Tuning a nanobody against a putative hydrogenase system regulator

A valine with an aspartate on either side stands at the start of a helix in our target, a putative iron-only hydrogenase system regulator from Bacillota. The binding site spans that helix and nearby strands and loops, and the binder is a 123-residue nanobody. Every structure and every shift in binding below comes from computation, not measurement.

Target: METRVAIIGIIVEDVDSVEKLNGILHNYGRYIIGRMGIPYREKGINIISLAVDAPQDIISALSGKLGRLPGVSTKAVYSKSKDKAENGGSDEKTDR

Starting nanobody: QVQLQESGGGLVQPGGSLRLSCAASGDTSSIRRVGWYRQAPGHQRELVAVKKSRVPPEYTESVKGRFTISRDNARKMVYLQMNSLKPEDTAVYYCNAAAITLRGNTLYREDYWGQGTQVTVSS

Folding the sequences together gives this model.
């Protein structure tokens, strides 16, 4: 199946979400090709950057599950490499 | 490394008031959640009140309207004002603080606990 490479930026501000966040990341471990964490104590936030290679629906599900946790924000940035199938109707939507 | 020390517990009559204090020392800059828990004999430790940055405090139902948590960041203090005390409030009260730490690109929750202070509401 077609896959995409993306970076998912994750901002974590709520200690109560850390255990659930780790559980979600564990369940998606096969798709994660790398991660980096940055603590930013001055602003009370912690940053996780994930590199993923997965089908689009998996990337969207992962980002969505993480972003629904209290005090967790996510944003995916996709590789510009062309792995997606051509489809004449789909280009009219905004980027994800 | 954070150390927490409670004070202000004691014996009080039903309907009375107490103010618990929790002094924090050490590196408190990463603390994003503070709270009070209690444990009565034969029961599990339960949450009483929690304060997280930039959100209203939350309380267990049995203490709403009677207890107030507050935090003084400048003095590194956490307080629990307890009014209209009832015999069922009798317990050891624990101060809690929580931080997020990073180890090997994984986030961990770290909790710090005080040693507890006894509150006894005489019947």
């Amino acid at each position: 199946m077609e896959t995409r490479v993306a970076i998912i930026g994750i901002i974590v501000e709520d200690v109560d979400s850390v255990e659930k966040l780790n559980g979600i990341l564990h369940n998606y471990g096969r798709y994660i090709i790398g991660r980096m964490g940055i603590p930013y104590r001055e602003k009370g936030i912690n940053i996780i950057s994930l590199a993923v290679d997965a089908p689009q629906d998996i990337i969207s599900a992962l980002s969505g599950k993480l972003g629904r946790l209290p005090g967790v924000s996510t944003k995916a940035v996709y590789s510009k490499s062309k792995d997606k199938a051509e489809n004449g109707g789909s280009d009219e939507k905004t980027d994800r | 490394q954070v150390q927490l020390q409670e004070s202000g517990g004691g014996l009080v009559q039903p309907g009375g008031s107490l103010r618990l204090s929790c002094a924090a020392s050490g590196d408190t800059s990463s603390i994003r959640r503070v709270g009070w828990y209690r444990q009565a004999p034969g029961h599990q430790r339960e949450l009483v009140a929690v304060k997280k940055s930039r959100v209203p405090p939350e309380y267990t139902e049995s203490v709403k309207g009677r207890f107030t948590i507050s935090r003084d960041n400048a003095r590194k203090m956490v307080y629990l004002q307890m009014n209209s005390l009832k015999p069922e409030d009798t317990a050891v009260y624990y101060c809690n603080a929580a931080a997020i730490t990073l180890r090997g690109n994984t986030l961990y929750r770290e909790d710090y606990w005080g040693q507890g202070t006894q509150v006894t509401v005489s019947s």

Numbering runs sequentially along each chain, without an antibody scheme. All substitutions are in the nanobody's binding loops, CDR1 to CDR3. Each mutant is built from and compared with the incumbent, the leading design at that point.

1. Problem: What does R32Q+R109W, spanning CDR1 and CDR3, do to the starting design? Solution: Predicted affinity falls sharply. Binder R32 donated a hydrogen bond to the backbone of target R41, and binder R109 formed a salt bridge with target D16. Both positive charges are gone, and the mutant cannot be placed reliably, so the starting design stays.

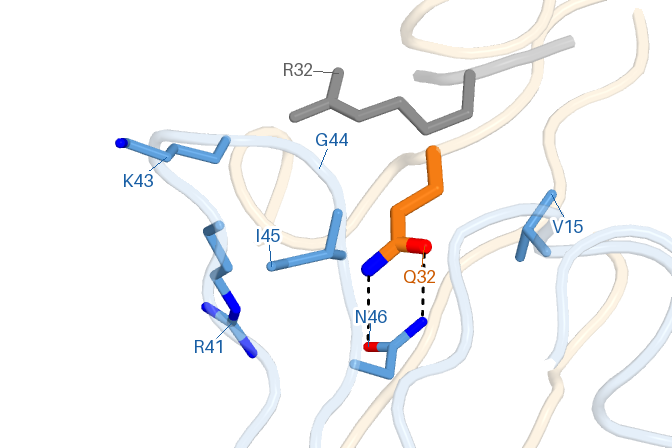
R32Q near target R41, K43 and G44, with the old side chain gray, the new one orange and target residues blue. Throughout, dashed lines are the polar contacts of just the one model drawn; the discussion ignores those that don't recur across predictions.

2. Problem: How does R54G+E110K, in CDR2 and CDR3, compare? Solution: Predicted affinity rises, and this mutant becomes the incumbent. Neither position holds a steady target contact before or after, so the cause is unclear. Elsewhere, binder R32 gains a salt bridge with target E13 and hydrogen bonds to the E13 and K43 backbones.

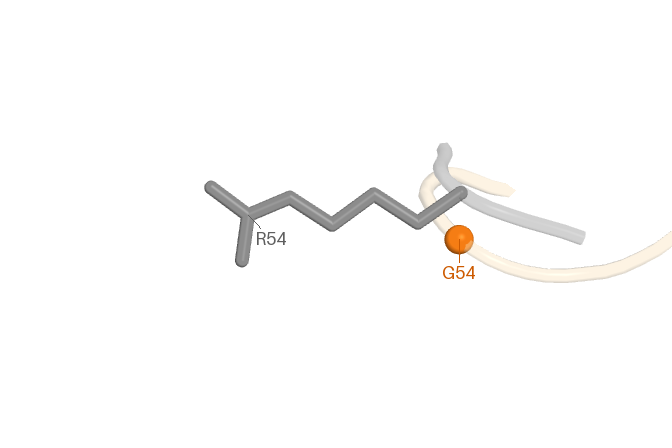
R54G, with no target residue near enough to draw.

3. Problem: What follows from R32Q+A99I+N105S? Solution: Predicted affinity is far lower. Binder Q32 hydrogen-bonds to target N46 but, being neutral, cannot keep the E13 salt bridge. In CDR3, the shorter S105 loses asparagine's hydrogen bond to the target G37 backbone, while I99 only grazes target R41. Either lost bond could contribute.

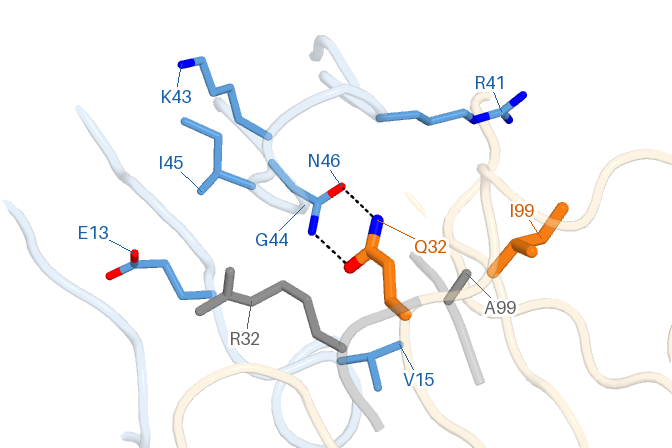
R32Q+A99I among target E13, V15, R41 and N46.

4. Problem: What happens when L102R+N105D puts charges into CDR3? Solution: Predicted affinity drops steeply. Binder L102 lay across target G37, I38 and P39; arginine bonds to the G37 backbone but leaves I38. Binder D105 stays beside target R35 yet loses M36 and G37, perhaps because aspartate lacks asparagine's side-chain hydrogen-bond donor. Binder R32 also loses its E13 salt bridge.

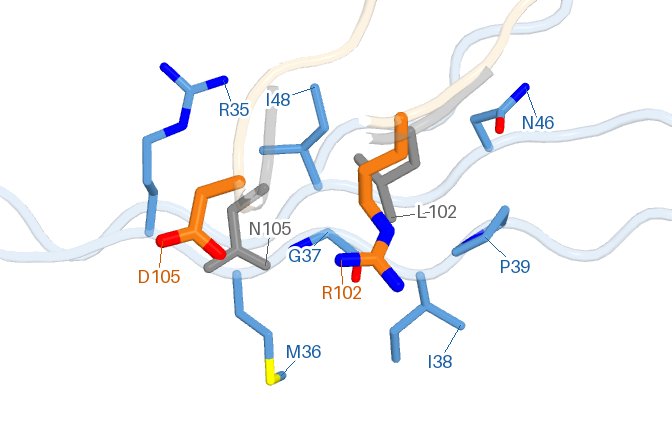
L102R+N105D along target R35 to P39.

5. Problem: Where does R33K+L102N+Y108M leave the design? Solution: Predicted affinity is lower. In CDR1, K33 preserves the salt bridge with target D16, and in CDR3, M108 skims target V18 as tyrosine did. Polar N102 retains only target P39 from leucine's patch, a plausible cost, though binder R32 also loses its bonds to target E13 and K43.

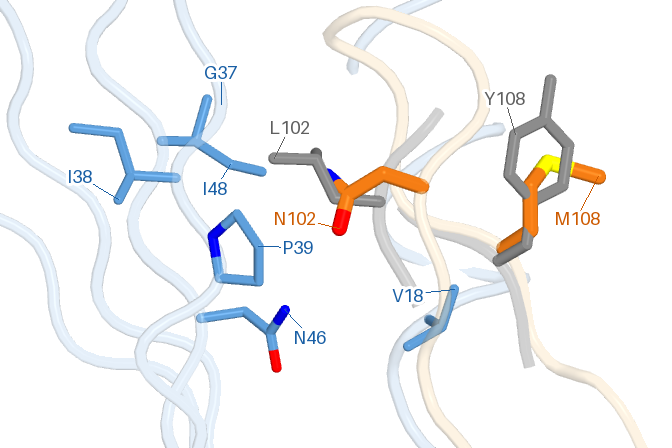
L102N+Y108M with target V18, G37, I38 and P39.

6. Problem: What comes of the aromatic pair K52F+A99W? Solution: Predicted affinity falls a long way, and no dependable binding arrangement emerges. Binder K52, in CDR2, paired with target D14 and D16, which uncharged phenylalanine cannot do. Tryptophan may also crowd the place where binder A99 just brushed target V15.

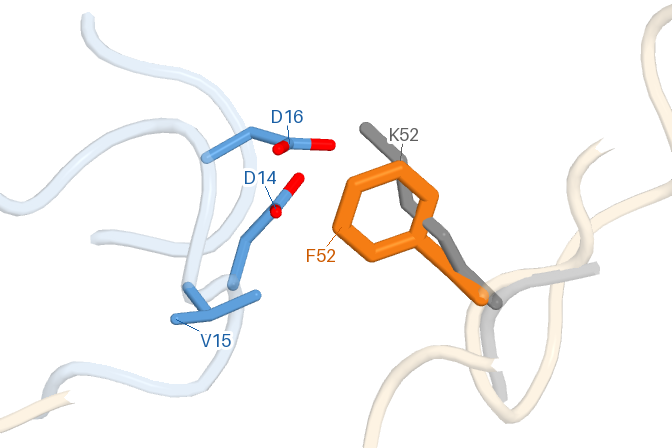
K52F, laid onto the earlier design's pose, beside target D14, V15 and D16.

7. Problem: How does R32Q+R33W+L107V fare? Solution: Predicted affinity is much lower, with the mutant's placement uncertain. The CDR1 arginines had formed salt bridges with target E13 and D16, while binder L107, in CDR3, rested against target V12, N46 and I48. Lost charge and a shorter hydrophobic side chain are both suspects.

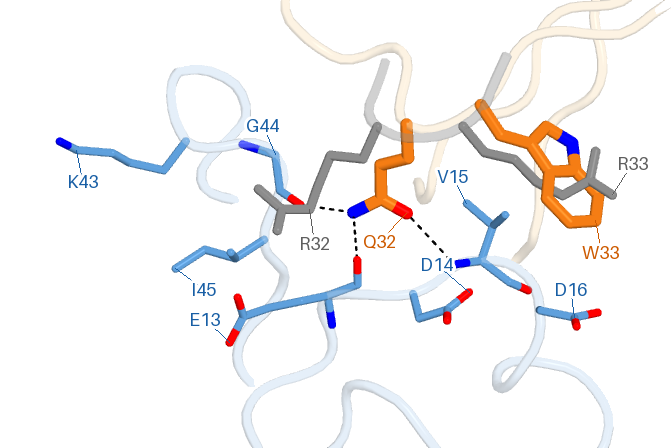
R32Q+R33W near target E13, V15 and D16.

8. Problem: What is the effect of I100F+L107M, which keeps both CDR3 positions hydrophobic? Solution: Predicted affinity falls heavily. Binder I100 nestled against target V12, V15, V18 and N46, sharing part of that surface with binder L107. Shape may matter here as well as greasiness, but without a trustworthy model of the mutant complex, that remains a guess.

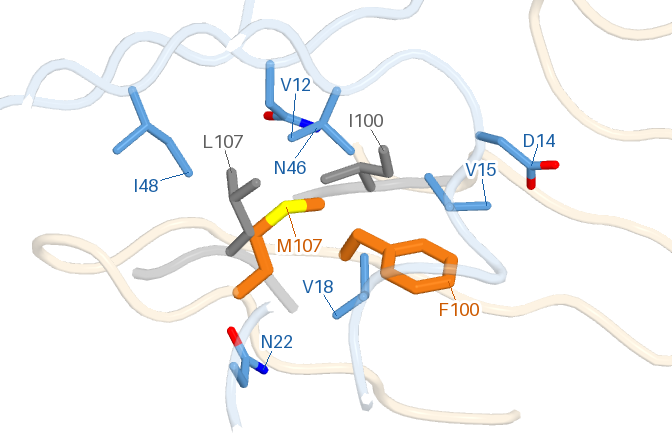
I100F+L107M around target V12, V15, V18 and I48.

9. Problem: What does S29D+A99V+N105G bring? Solution: Predicted affinity falls. Binder D29, in CDR1, only grazes target R41 despite their opposite charges, and V99 remains marginal at target V15. Glycine leaves binder position 105 without a side chain to meet target R35 and M36 or bond to G37, the likeliest cost.

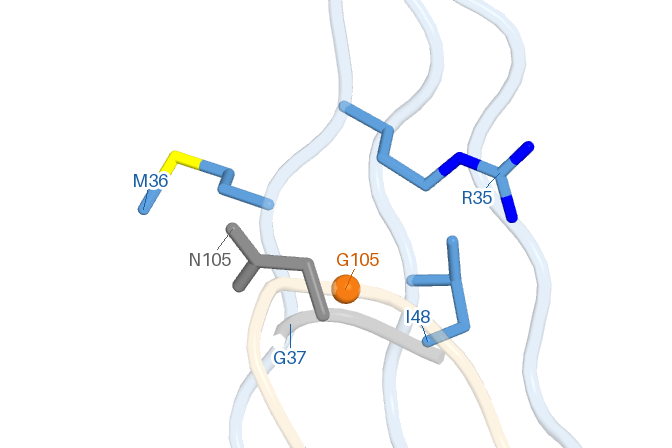
N105G beside target R35, M36 and G37.

10. Problem: How does CDR3 respond to I100L+T106S+R109H? Solution: Predicted affinity is far lower, and the mutant's position on the target is unresolved. Binder T106 had little contact to lose. Leucine moves the branch point of binder I100, while histidine, shorter and mostly neutral, is unlikely to reproduce the salt bridge from binder R109 to target D16.

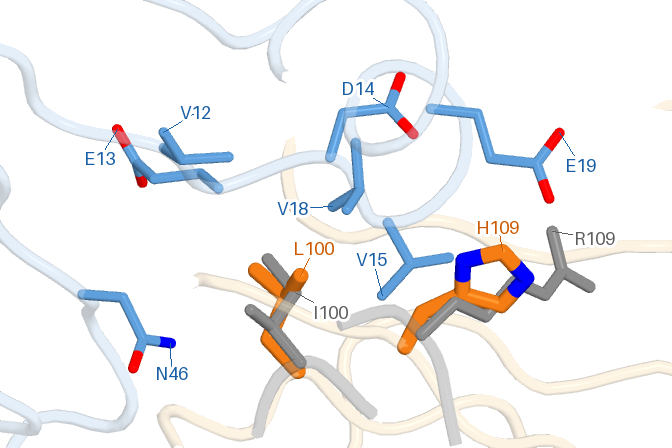
I100L+R109H near target V12, V15 and V18.

11. Problem: What about I100M+T101V, at neighboring CDR3 positions? Solution: Predicted affinity is higher, making this the incumbent. Binder M100 keeps target V12, V15 and V18 and trades N46 for E13, so a flexible, unbranched chain may fit this surface well. Position 101 has no steady target contact as either residue, but valine could influence the loop's shape, so credit cannot be divided.

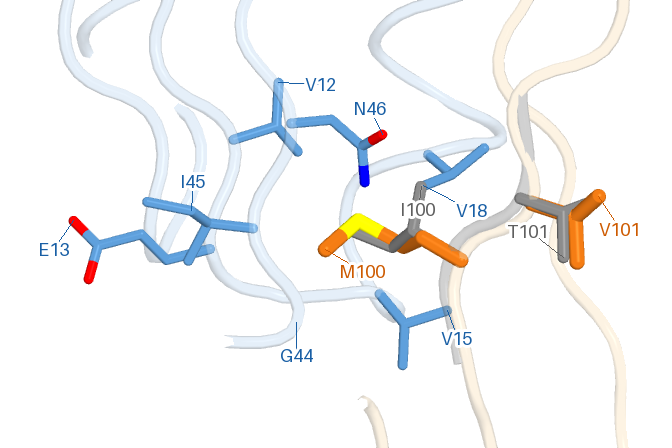
M100 and V101 from I100M+T101V, with target V12, E13, V15 and V18.

12. Problem: How does R33K+Y108M+R109S turn out? Solution: Predicted affinity drops sharply. Binder K33 still pairs with target D16 but leaves V15, and M108 stays peripheral. Small, neutral S109 touches target V18, giving up arginine's V15 contact and D16 salt bridge. That loss probably matters, along with binder R32's lost bonds to target E13 and K43.

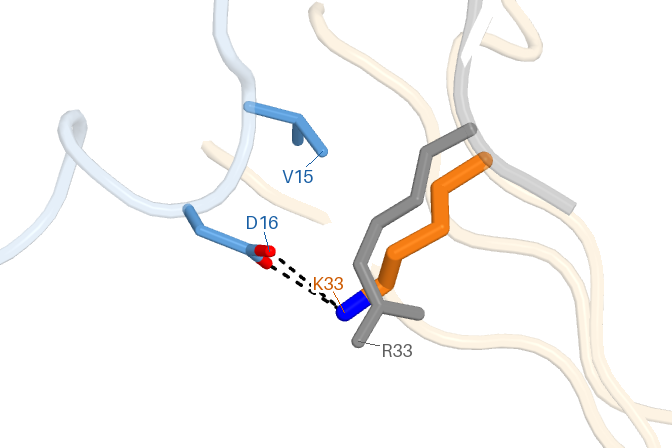
R33K beside target V15 and D16.

13. Problem: What does D27S+S29A+Y108F do? Solution: Predicted affinity is essentially unchanged, and the incumbent stays. Binder D27, paired with target R41 in the starting design, has no steady contact by now, and neither does serine. Binder A29 and F108 merely skim target E42 and V18, respectively, so the hydroxyls removed seem to have contributed little.

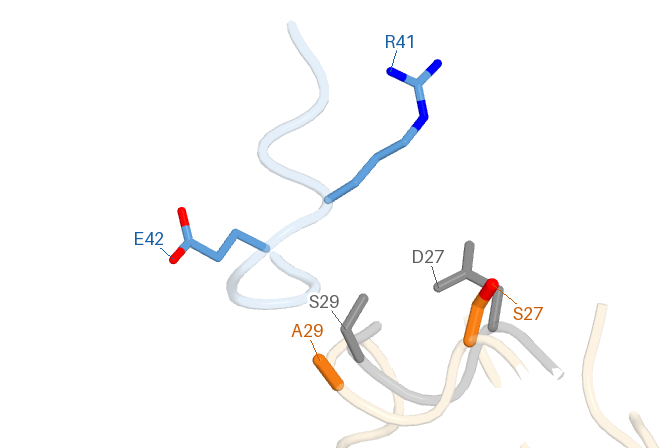
D27S+S29A near target R41 and E42.

14. Problem: And S29F+S30R+T106V, with larger side chains in CDR1? Solution: Predicted affinity holds about level, so nothing is carried forward. Binder F29 and V106 make only glancing contact, like their predecessors. Binder R30 brings positive charge near target R41, normally an unfavorable pairing, though no net penalty appears.

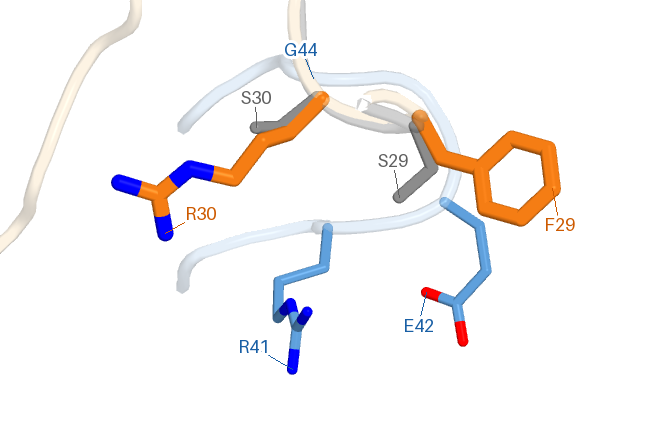
S29F+S30R by target R41, E42 and G44.

15. Problem: What results from shortening CDR3 side chains with L107V+R109S? Solution: Predicted affinity is much lower. Binder V107 keeps its backbone hydrogen bond with target N22 but no longer reaches V12. Binder S109 again lacks the salt bridge to target D16, and binder R32 loses the one to E13. Both reach and charge may be missed.

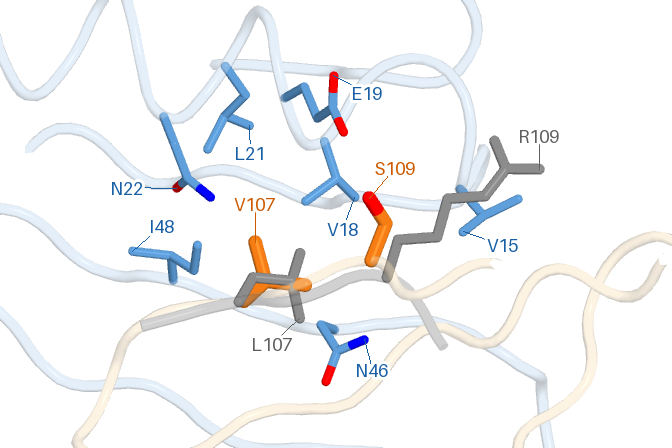
L107V+R109S with target V15, V18, N22 and I48.

16. Problem: How do the CDR3 rings of N105F+R109Y perform? Solution: Predicted affinity falls steeply. Binder F105 still lies against target R35 and M36 but loses the hydrogen bonds to the R35 and G37 backbones. Binder Y109 covers target V15, V18 and E19 without pairing with D16, and binder R32 loses its E13 bonds. Added surface apparently fails to repay the lost polar interactions.

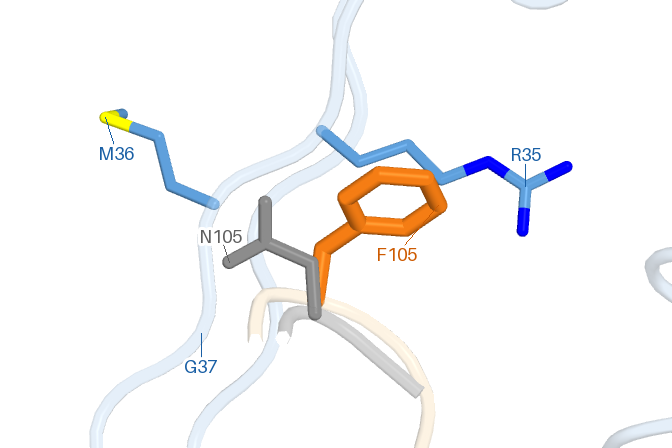
N105F against target R35, M36 and G37.

17. Problem: What is the outcome of K52N+L107D? Solution: Predicted affinity is far lower, and no credible complex is found. Asparagine removes the binder charge that faced target D14 and D16. Aspartate puts a charge where leucine met hydrophobic target V12, V18 and I48, and burying it there would likely be costly.

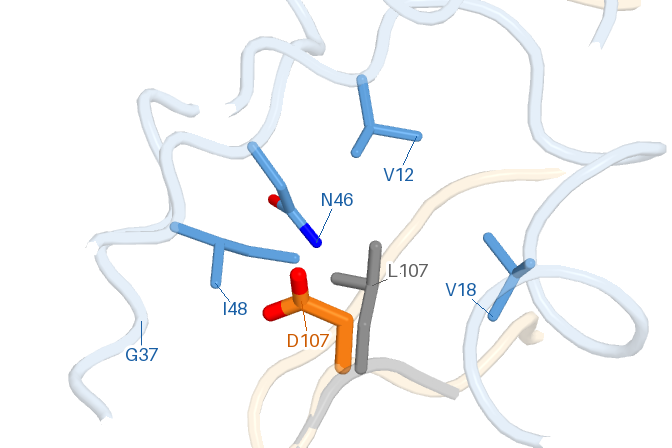
L107D near target V12, V18 and I48.

18. Problem: What follows from enlarging CDR3 residues with A98V+L102Y? Solution: Predicted affinity drops a great deal. Binder V98 presses on target V15, and Y102 keeps leucine's partners while adding target N46 and hydrogen bonds to the I38 and I47 backbones. These gains do not explain the fall. Binder R32 loses its E13 salt bridge and K43 hydrogen bond, so the extra bulk may shift the whole fit.

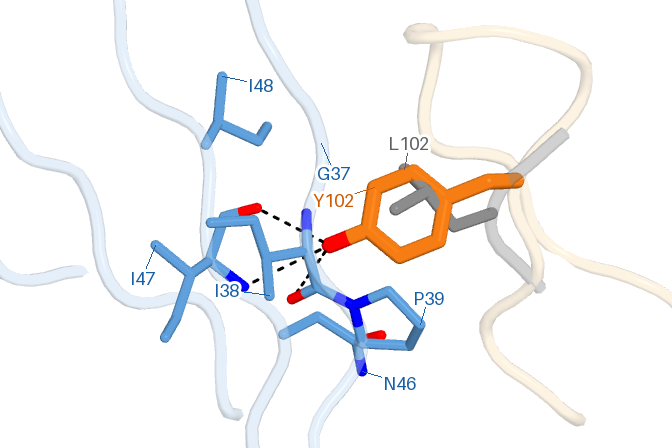
L102Y among target G37, I38, P39, N46 and I47.

19. Problem: What does D27S+S29L+S30Y do in CDR1? Solution: Predicted affinity rises, and the mutant replaces the incumbent. Loose contacts become definite: binder S27 hydrogen-bonds to target R41, and L29 leans against that arginine. Binder Y30 lies along target K43 and G44 and forms a backbone-to-backbone hydrogen bond with R41. D27S made no such bond in mutant 13, suggesting that it depends on its neighbors.

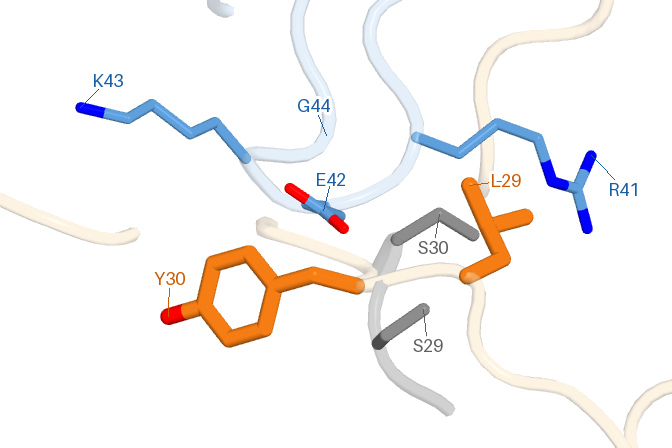
S29L+S30Y along target R41, K43 and G44.

Mutant 19 is the best design overall, carrying D27S+S29L+S30Y+R54G+I100M+T101V+E110K. Its predicted affinity is far higher than that of the starting design, and its interface is modelled with confidence.

Final nanobody: QVQLQESGGGLVQPGGSLRLSCAASGSTLYIRRVGWYRQAPGHQRELVAVKKSGVPPEYTESVKGRFTISRDNARKMVYLQMNSLKPEDTAVYYCNAAAMVLRGNTLYRKDYWGQGTQVTVSS

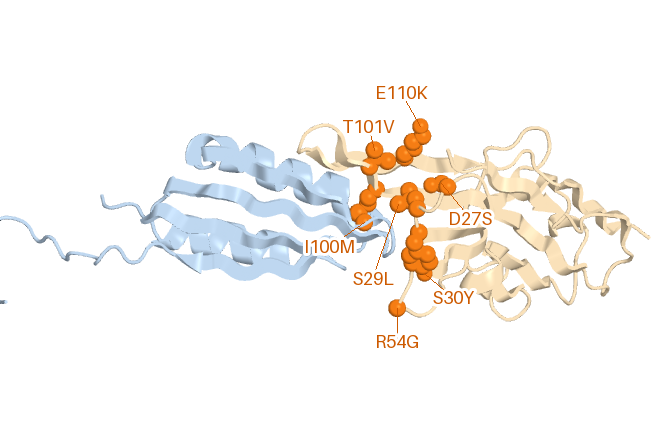
The final complex, with the target pale blue, the binder pale orange and side chains that differ from the start shown as orange spheres.

What, then, does this target want? Since substitutions always came in groups, each preference is an inference. The predictions favor positive side chains facing the target's acidic stretch: binder R32 at E13, K52 at D14 and D16, and R33 and R109 at D16. Beside these, they favor aliphatic side chains of suitable reach, with binder M100 and L107 over the target's V12 and V18 surface and L102 across G37 to P39.

The target's exposed backbone appears to want hydrogen-bond partners, notably binder N105 at R35 and G37. Along the target's R41 to G44 loop, the predictions favor binder S27, L29 and Y30 together, while positions 106 and 108 seem to tolerate modest changes.

Avoid removing the binder's positive charges at 32, 33, 52 and 109, putting charged or polar groups at 102 or 107, shortening L107, or replacing N105. Be wary of extra bulk at 98, 99 and 102, and check the whole interface after each substitution, because new local contacts can come with lost salt bridges elsewhere and lower predicted affinity.